The target is a bacteriocin immunity protein from Candidatus Pacearchaeota archaeon.

Target sequence: MAKNDYEKKTAKEMLNLVEQYIKSQDKKPFAEKLNKLSNDVYYKNQSRVSQKMIDLSLAIHSFTQACLSGGRFQDLEEFVPDLKEIIGG

Starting nanobody, numbered sequentially rather than by an antibody scheme: EVQLVESGGGLVQAGGSLRLSCAASGSTFSTYPMGWYRQAPGKQRVVVASISSNGHTYYSNSVKGRFTISRDNAKNTVYLQMNSLKPEDTAVYYCWLLDESNTMYWGQGTQVTVSS

Here is the predicted structure of the unmutated complex.
């Protein structure tokens, strides 16, 4: 998969999961999927994405890790504009 | 096990500055991702800033241009320089760290209060 194709496909998947997280009463499954996906980008796929995507993936991974470890984070909306920018760019 | 200790919080007038520090202790490590989140009274915790193991940074839109995250790996310490403070920055600020095993640690927090 070409570099731009991987980055945009993955950002779209992240955006879909963020939107599902926001809408769902049971947020845990979407936080788990976001945590795994962002972890894979940050730790395993940096060469396939832009620096913006790397930095965003760390932020998403750390936030979802905190949620899953007993933190009460509700504010994933902050990542939506950055994900949309990557998808559109 | 890692312990994180925040310091540098306090009372400050709007437009002022504070510098938060977060010292990591408890195990030998090279460079781990670290960052800050905050929680205002009656609100959810929100991301403030993060710094990657390679030193790259991310900021929430509410703090971009006003806050700077940095690190001193020799001291195992991360800093948050907060300039142009506003009353809406009033919160408890928590430092966090992710280790190699994806275990997240955070401290007890430091209070920042910005008066108008």
């Amino acid at each position: 998969m070409a570099k731009n194709d991987y980055e945009k496909k993955t950002a779209k998947e992240m955006l879909n999961l963020v939107e599902q997280y926001i809408k769902s009463q049971d947020k845990k499954p979407f936080a788990e999927k976001l945590n795994k996906l962002s972890n894979d980008v940050y730790y395993k796929n940096q060469s396939r994405v832009s620096q913006k995507m790397i930095d965003l993936s760390l932020a998403i991974h750390s936030f979802t890790q905190a949620c899953l470890s007993g933190g009460r984070f509700q504010d994933l909306e902050e990542f939506v504009p950055d994900l949309k920018e990557i998808i559109g760019g | 096990e890692v312990q994180l200790v925040e310091s540098g919080g306090g009372l400050v007038q709007a437009g002022g500055s504070l510098r938060l520090s977060c010292a990591a202790s408890g195990s030998t490590f090279s460079t781990y991702p670290m960052g800050w989140y905050r929680q205002a009274p009656g609100k959810q915790r929100v991301v403030v800033a993060s710094i990657s193991s390679n030193g790259h940074t991310y900021y929430s839109n509410s703090v971009k241009g006003r806050f700077t995250i940095s690190r001193d790996n020799a001291k195992n310490t991360v800093y948050l320089q907060m300039n142009s403070l506003k009353p809406e920055d009033t919160a408890v600020y928590y430092c966090w760290l992710l280790d190699e095993s994806n275990t997240m640690y955070w401290g007890q927090g430091t209070q920042v209060t910005v008066s108008s």

All structures and binding outcomes here were predicted by computer, and none was measured.

The first mutant carried Y58Q in CDR2 of the starting nanobody, which served as the template. Y58 lay against target residues D55, L56, A59 and F79 and formed a hydrogen bond to D82. For Y58Q, predicted binding to the target was lower. The mutant could not be placed reliably, so its contacts were unknown, but glutamine probably could not cover the surface that the aromatic ring had.

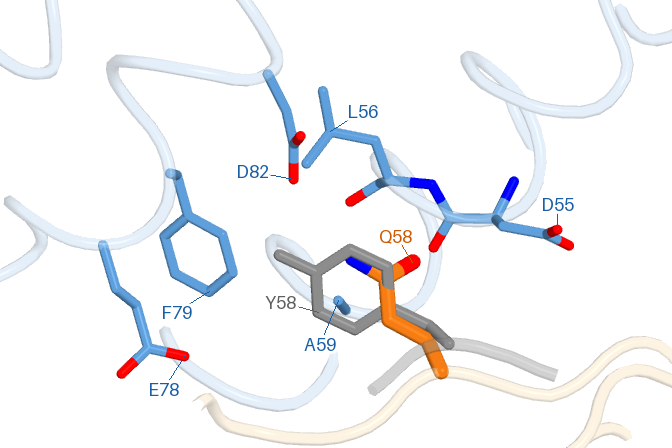
Y58Q with target D55, L56, A59, E78, F79 and D82, the old side chain in gray, the new in orange and target residues in blue. The close-ups each come from a single predicted structure, whose polar contacts are dashed; the description keeps to bonds found in a majority of the models.

H56Y replaced a CDR2 histidine that rested against target Q51. The H56Y mutant was expected to bind about as avidly as the template and was not kept. Tyrosine leaned on target D55 instead, and the nanobody shifted, gaining contacts with target Q65 and Q74 while losing some with S62 and A66. These changes may have cancelled out.

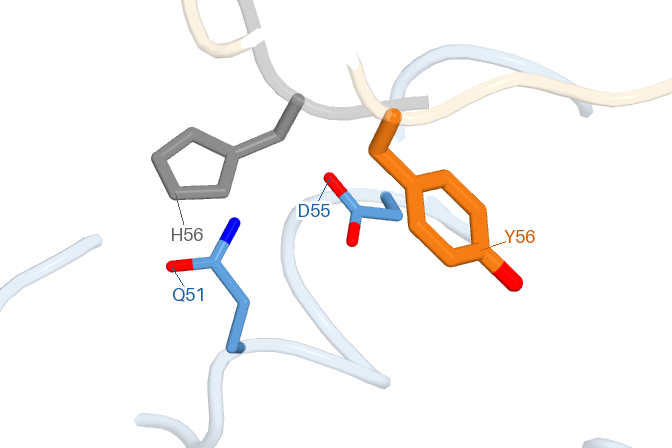
H56Y beside target Q51 and D55.

In CDR3, L98W replaced a leucine that touched target S62. One would expect this variant to bind far more tightly than the template, and it became the new template. The tryptophan lay against target N39, Y42, Y43, L58 and H61, with hydrogen bonds to N39 and H61 and, through its backbone, to Y43. The broad indole ring, which offers both nonpolar surface and a polar NH, apparently filled a site that leucine could not reach.

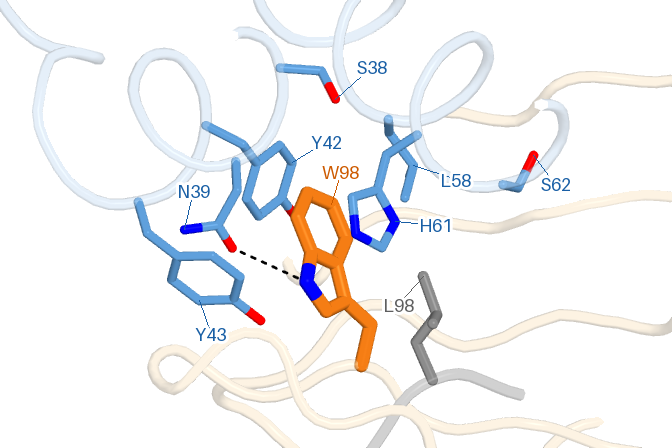
L98W among target N39, Y42, Y43, L58, H61 and S62.

D99A altered the adjacent CDR3 residue, an aspartate that only grazed target N39 and Y43. In silico, D99A lowered affinity for the target, and the template stood. Alanine remained just as peripheral, while the backbone of nanobody N102 gained a hydrogen bond to target N39. The contacts did not explain the loss.

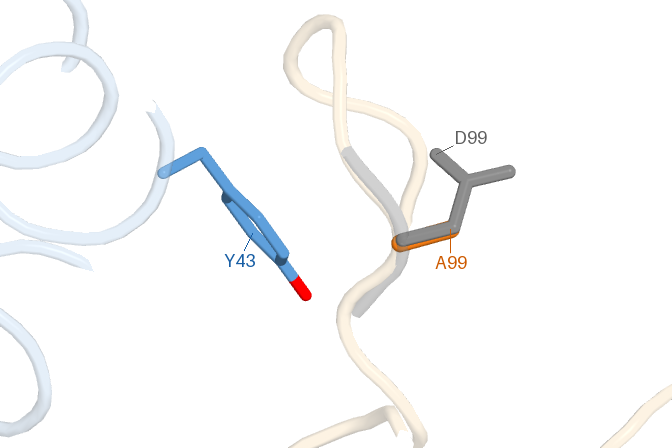
D99A near target Y43.

P33L replaced a CDR1 proline seated against target Y42, Y43 and L58. Predicted affinity was severely compromised, so proline stayed. Leucine still met target Y42 and L58 and formed a backbone hydrogen bond to Y43. Although some contacts appeared elsewhere, nanobody W96 and W98 both lost target L58, and W96 also lost S62. The larger side chain may have disturbed the fit of CDR3, or CDR1 may have needed the rigidity of proline.

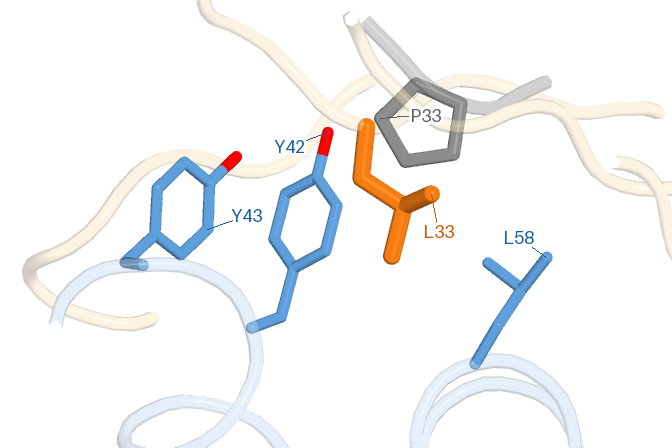
P33L with target Y42, Y43 and L58.

Y58L/D99Y combined two replacements. In the current template, Y58 touched target A59, F63 and F79 and hydrogen-bonded to E78, while D99 skimmed target N39 and Y43. The variant showed much poorer computed binding and was set aside. L58 reached only target D55, Y99 hardly met target Y43, and the hydrogen bonds from nanobody W98 to target N39 and from nanobody N102 to target N35 disappeared. Losing the ring at position 58 was a plausible cause, but the two effects could not be separated.

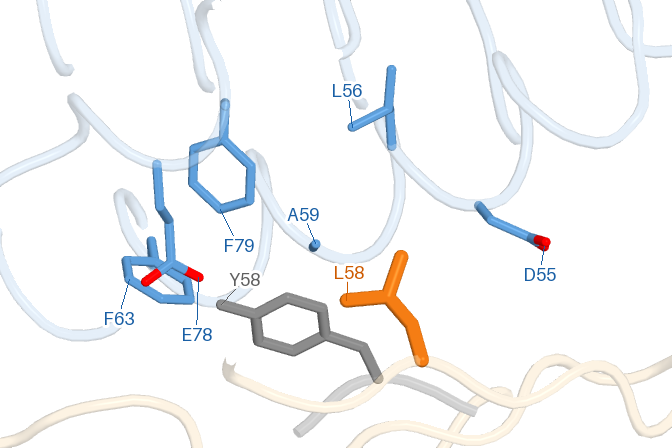
Y58L with target D55, L56, A59, F63, E78 and F79.

Y58A/D99N changed the same pair, the tyrosine at target A59, F63, E78 and F79 and the aspartate at the edge of the interface. For Y58A/D99N, modelled binding was lower, leaving the template unchanged. A58 touched only target D55, and N99 stayed at the fringe of target N39 and Y43. The vacated aromatic site again offered a likely reason, although D99A had suggested that losing the aspartate could carry its own cost.

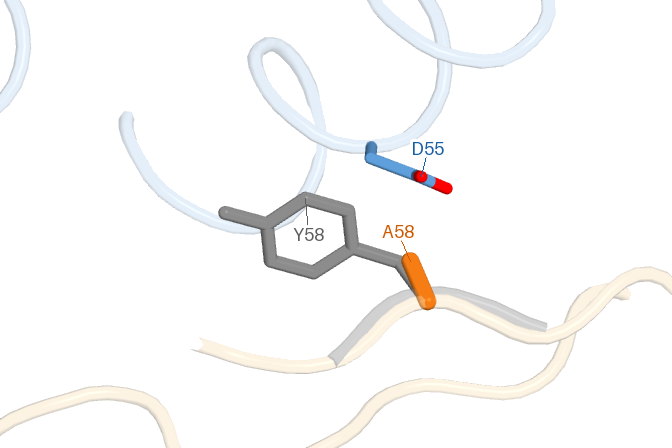
Y58A near target D55, with the old binder laid onto the new pose.

H56S/N102D changed CDR2 and CDR3 together. H56 lay against target Q51 and D55, while N102 touched target N39 and hydrogen-bonded to N35 and H61. The mutant was predicted to bind more avidly than the template, and both replacements were carried forward. S56 formed a hydrogen bond to target D55, and D102 retained target N39 and H61 but not N35. Nanobody N54 gained a hydrogen bond to target Q51, whereas W98 lost its bond to target N39. Better polar pairing may have produced the gain, but neither replacement could be credited alone.

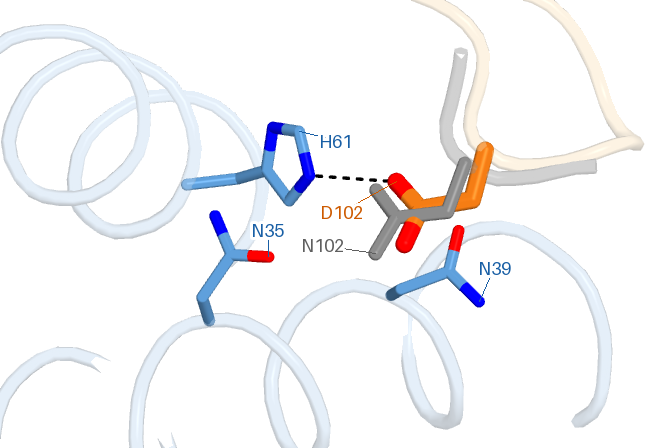
N102D with target N35, N39 and H61.

Y58E replaced the tyrosine that now rested on target A59, F63, E78 and F79 and hydrogen-bonded to E78. One would expect this variant to bind far more weakly than the template, which was retained. Glutamate touched target D55 and sat close to the negative charges of both D55 and D82. Repulsion probably compounded the loss of the ring.

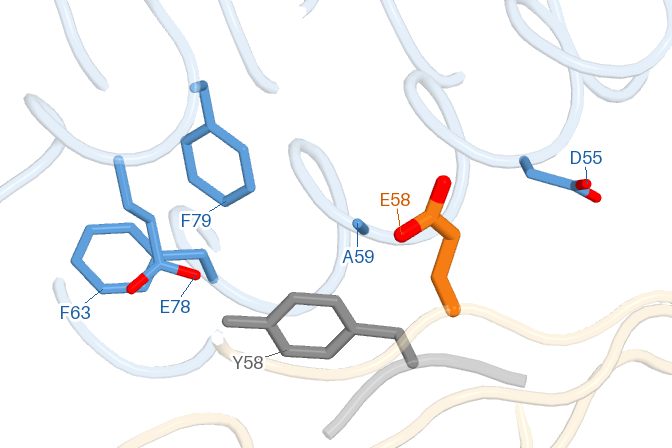
Y58E with target D55, A59, F63, E78 and F79.

Y58W exchanged the same tyrosine, with its contacts at target A59, F63, E78 and F79, for tryptophan. In silico, Y58W raised affinity, and the mutant became the template. Tryptophan kept those neighbours without the side-chain hydrogen bond. The backbone of nanobody N61 now bonded to target E78, and nanobody S52 and M104 reached target Y42 and S62, respectively. A broad aromatic face seemed to matter more here than the tyrosine hydroxyl.

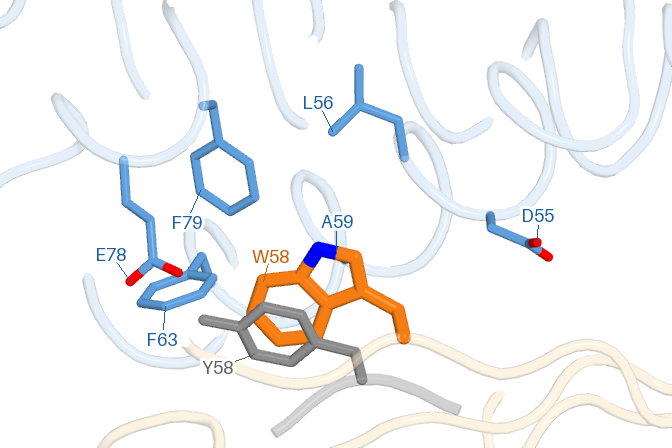
Y58W with target D55, L56, A59, F63, E78 and F79.

P33I put isoleucine in place of the CDR1 proline that contacted target Y42, Y43 and L58. Computed affinity was greatly compromised, and the replacement was dropped. No dependable structure of the complex emerged. Together with P33L, the result suggested that hydrophobicity could not substitute for the compact shape of proline.

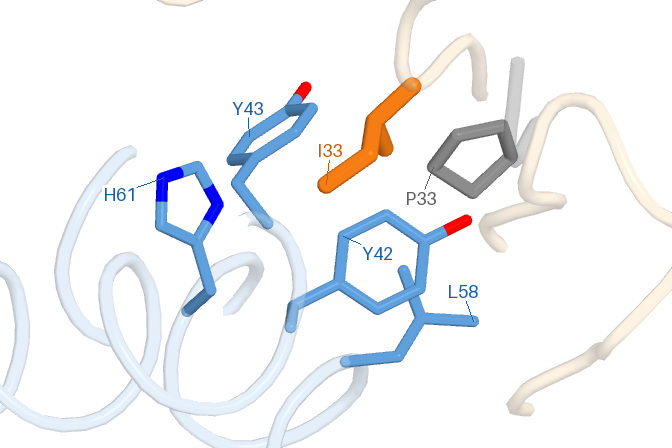
P33I with target Y42, Y43, L58 and H61.

W98L restored the original CDR3 leucine where tryptophan spanned target N39, Y42, Y43, L58 and H61. The variant showed poorer predicted binding, so tryptophan remained. Leucine touched only target S62, and among other rearrangements nanobody P33 lost target Y43. The reversal supported the inference that the indole filled a site beyond the reach of leucine.

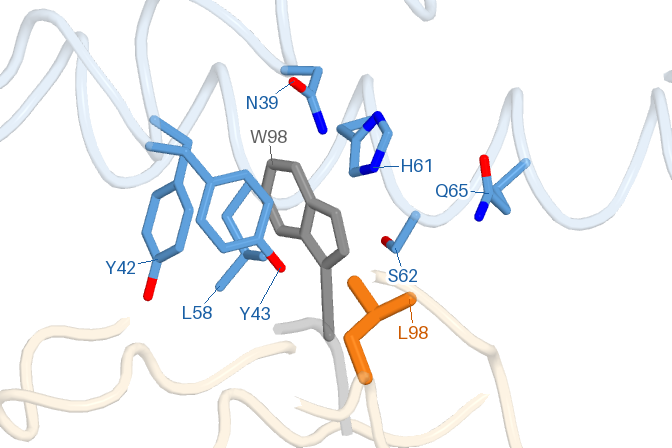
W98L among target N39, Y42, Y43, L58, H61, S62 and Q65.

S52K replaced a CDR2 serine lying against target Y42. For S52K, predicted binding was much lower, and serine was kept. Lysine touched target Y42 and I54 and formed a salt bridge with D55. However, nanobody S53 and N54 lost their hydrogen bonds to target Y42 and Q51, and P33 lost target Y43. Accommodating the long side chain probably cost more than the salt bridge returned.

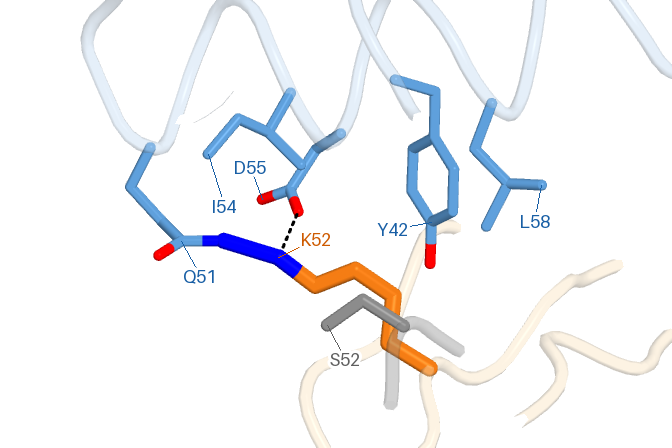
S52K with target Y42, Q51, I54, D55 and L58.

W58I replaced the CDR2 tryptophan covering target A59, F63, E78 and F79. The mutant was expected to bind far less avidly than the template and was not adopted. Isoleucine met target D55, L58 and A59 but neither phenylalanine, and nanobody N61 lost its backbone bond to target E78. A branched aliphatic side chain apparently lacked the reach and flat face suited to this patch.

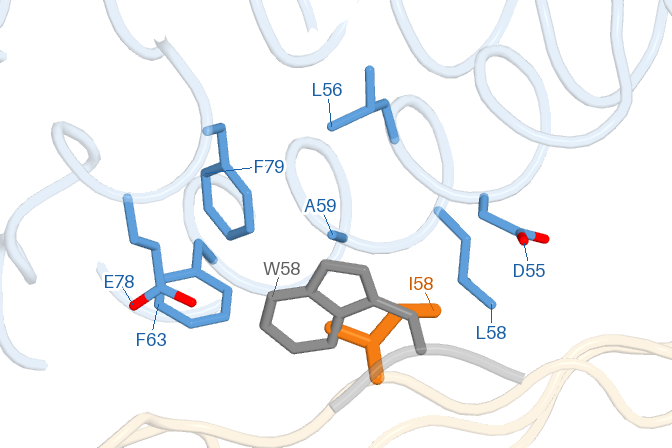
W58I with target D55, L58, A59, F63, E78 and F79.

S53A altered a CDR2 serine whose backbone hydrogen-bonded to target Y42. One would expect this variant to bind about as tightly as the template, which stayed in place. Alanine made the same backbone bond, suggesting that the serine hydroxyl contributed little.

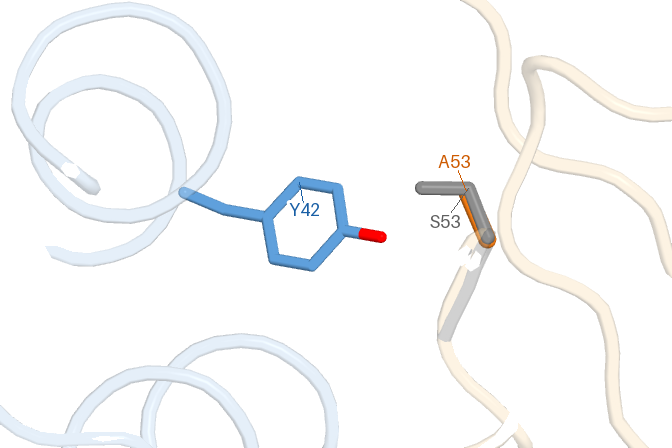
S53A beside target Y42.

P33R introduced arginine where the CDR1 proline met target Y42, Y43 and L58. In silico, P33R sharply lowered affinity, and the template was unchanged. The modelled complex was too uncertain to reveal contacts. A long, charged side chain probably suited this site poorly, consistent with the other bulkier replacements for proline.

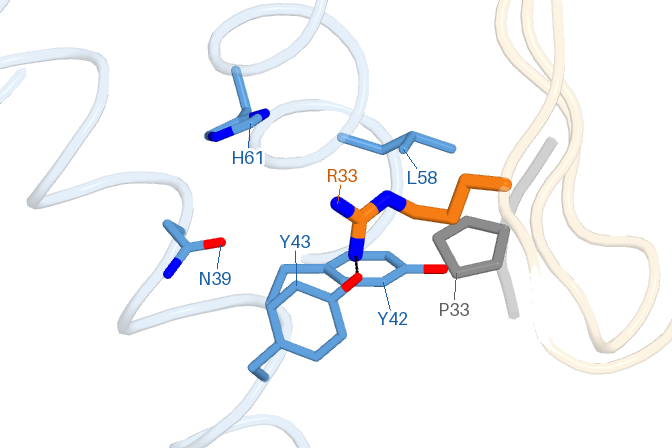
P33R with target N39, Y42, Y43, L58 and H61.

S52T added a methyl group to the CDR2 serine adjoining target Y42. Predicted affinity was essentially unaltered, and the replacement was not carried forward. Threonine still touched target Y42, and nanobody N61 gained contact with target E78, although the hydrogen bonds from nanobody S53 and N54 were lost. Since S52K had broken the same bonds, its penalty more likely arose from the length or charge of lysine than from those losses alone.

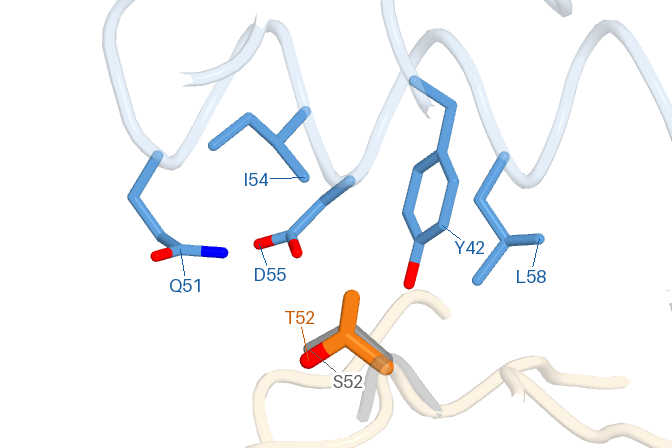
S52T with target Y42, Q51, I54, D55 and L58.

S53G removed the side chain from the CDR2 serine that held target Y42 through its backbone. The variant showed practically unchanged computed binding, and the template was retained. Glycine preserved the hydrogen bond, as alanine had, again implying that the main chain did the work.

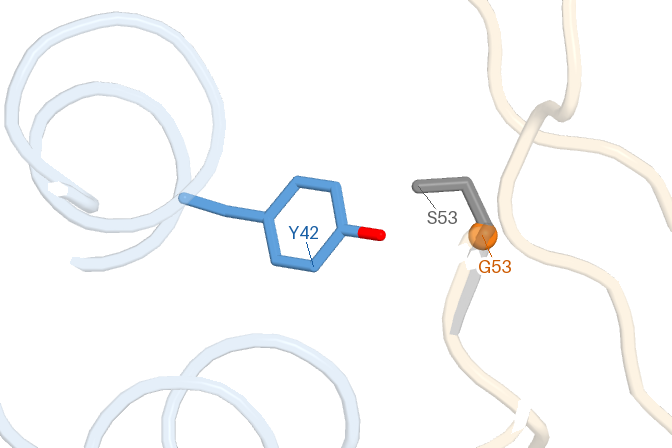
S53G beside target Y42.

The best design overall was H56S/Y58W/L98W/N102D. It was predicted to bind far better than the starting nanobody, and its interface was modelled with confidence.

Final sequence: EVQLVESGGGLVQAGGSLRLSCAASGSTFSTYPMGWYRQAPGKQRVVVASISSNGSTWYSNSVKGRFTISRDNAKNTVYLQMNSLKPEDTAVYYCWLWDESDTMYWGQGTQVTVSS

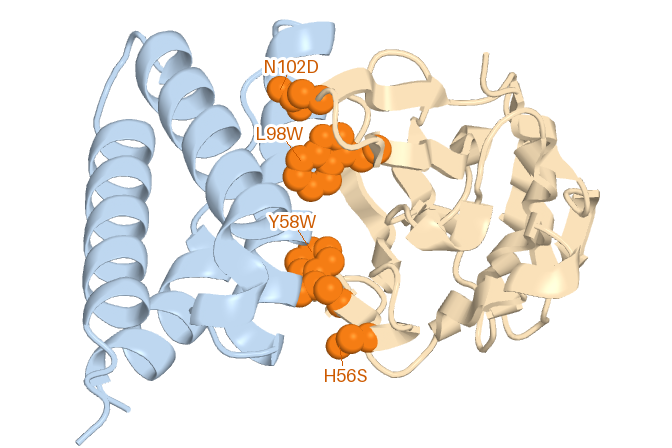
The whole final complex, with the target in pale blue, the nanobody in pale orange and the side chains that differ from the start as orange spheres.

Against this largely helical site, the predictions favored two large aromatic side chains and a compact proline. Tryptophan at nanobody position 98 engaged target N39, Y42, Y43, L58 and H61. At nanobody position 58, tryptophan served best and tyrosine next, covering target A59, F63, E78 and F79. Nanobody P33, against target Y42, Y43 and L58, was strongly preferred to every replacement tried.

Around these anchors, the predictions favored short polar residues. Nanobody S56 and D102, supported only as a pair, hydrogen-bonded to target D55 and to target N39 and H61, respectively. Nanobody position 52 accepted serine or threonine, position 53 accepted serine, alanine or glycine, and D99 was best left alone despite its slight contact. The changes to avoid in the nanobody, as predicted, were bulkier residues at 33, lysine at 52, leucine at 98 and nonaromatic residues at 58, including a negative charge that would face target D55 and D82.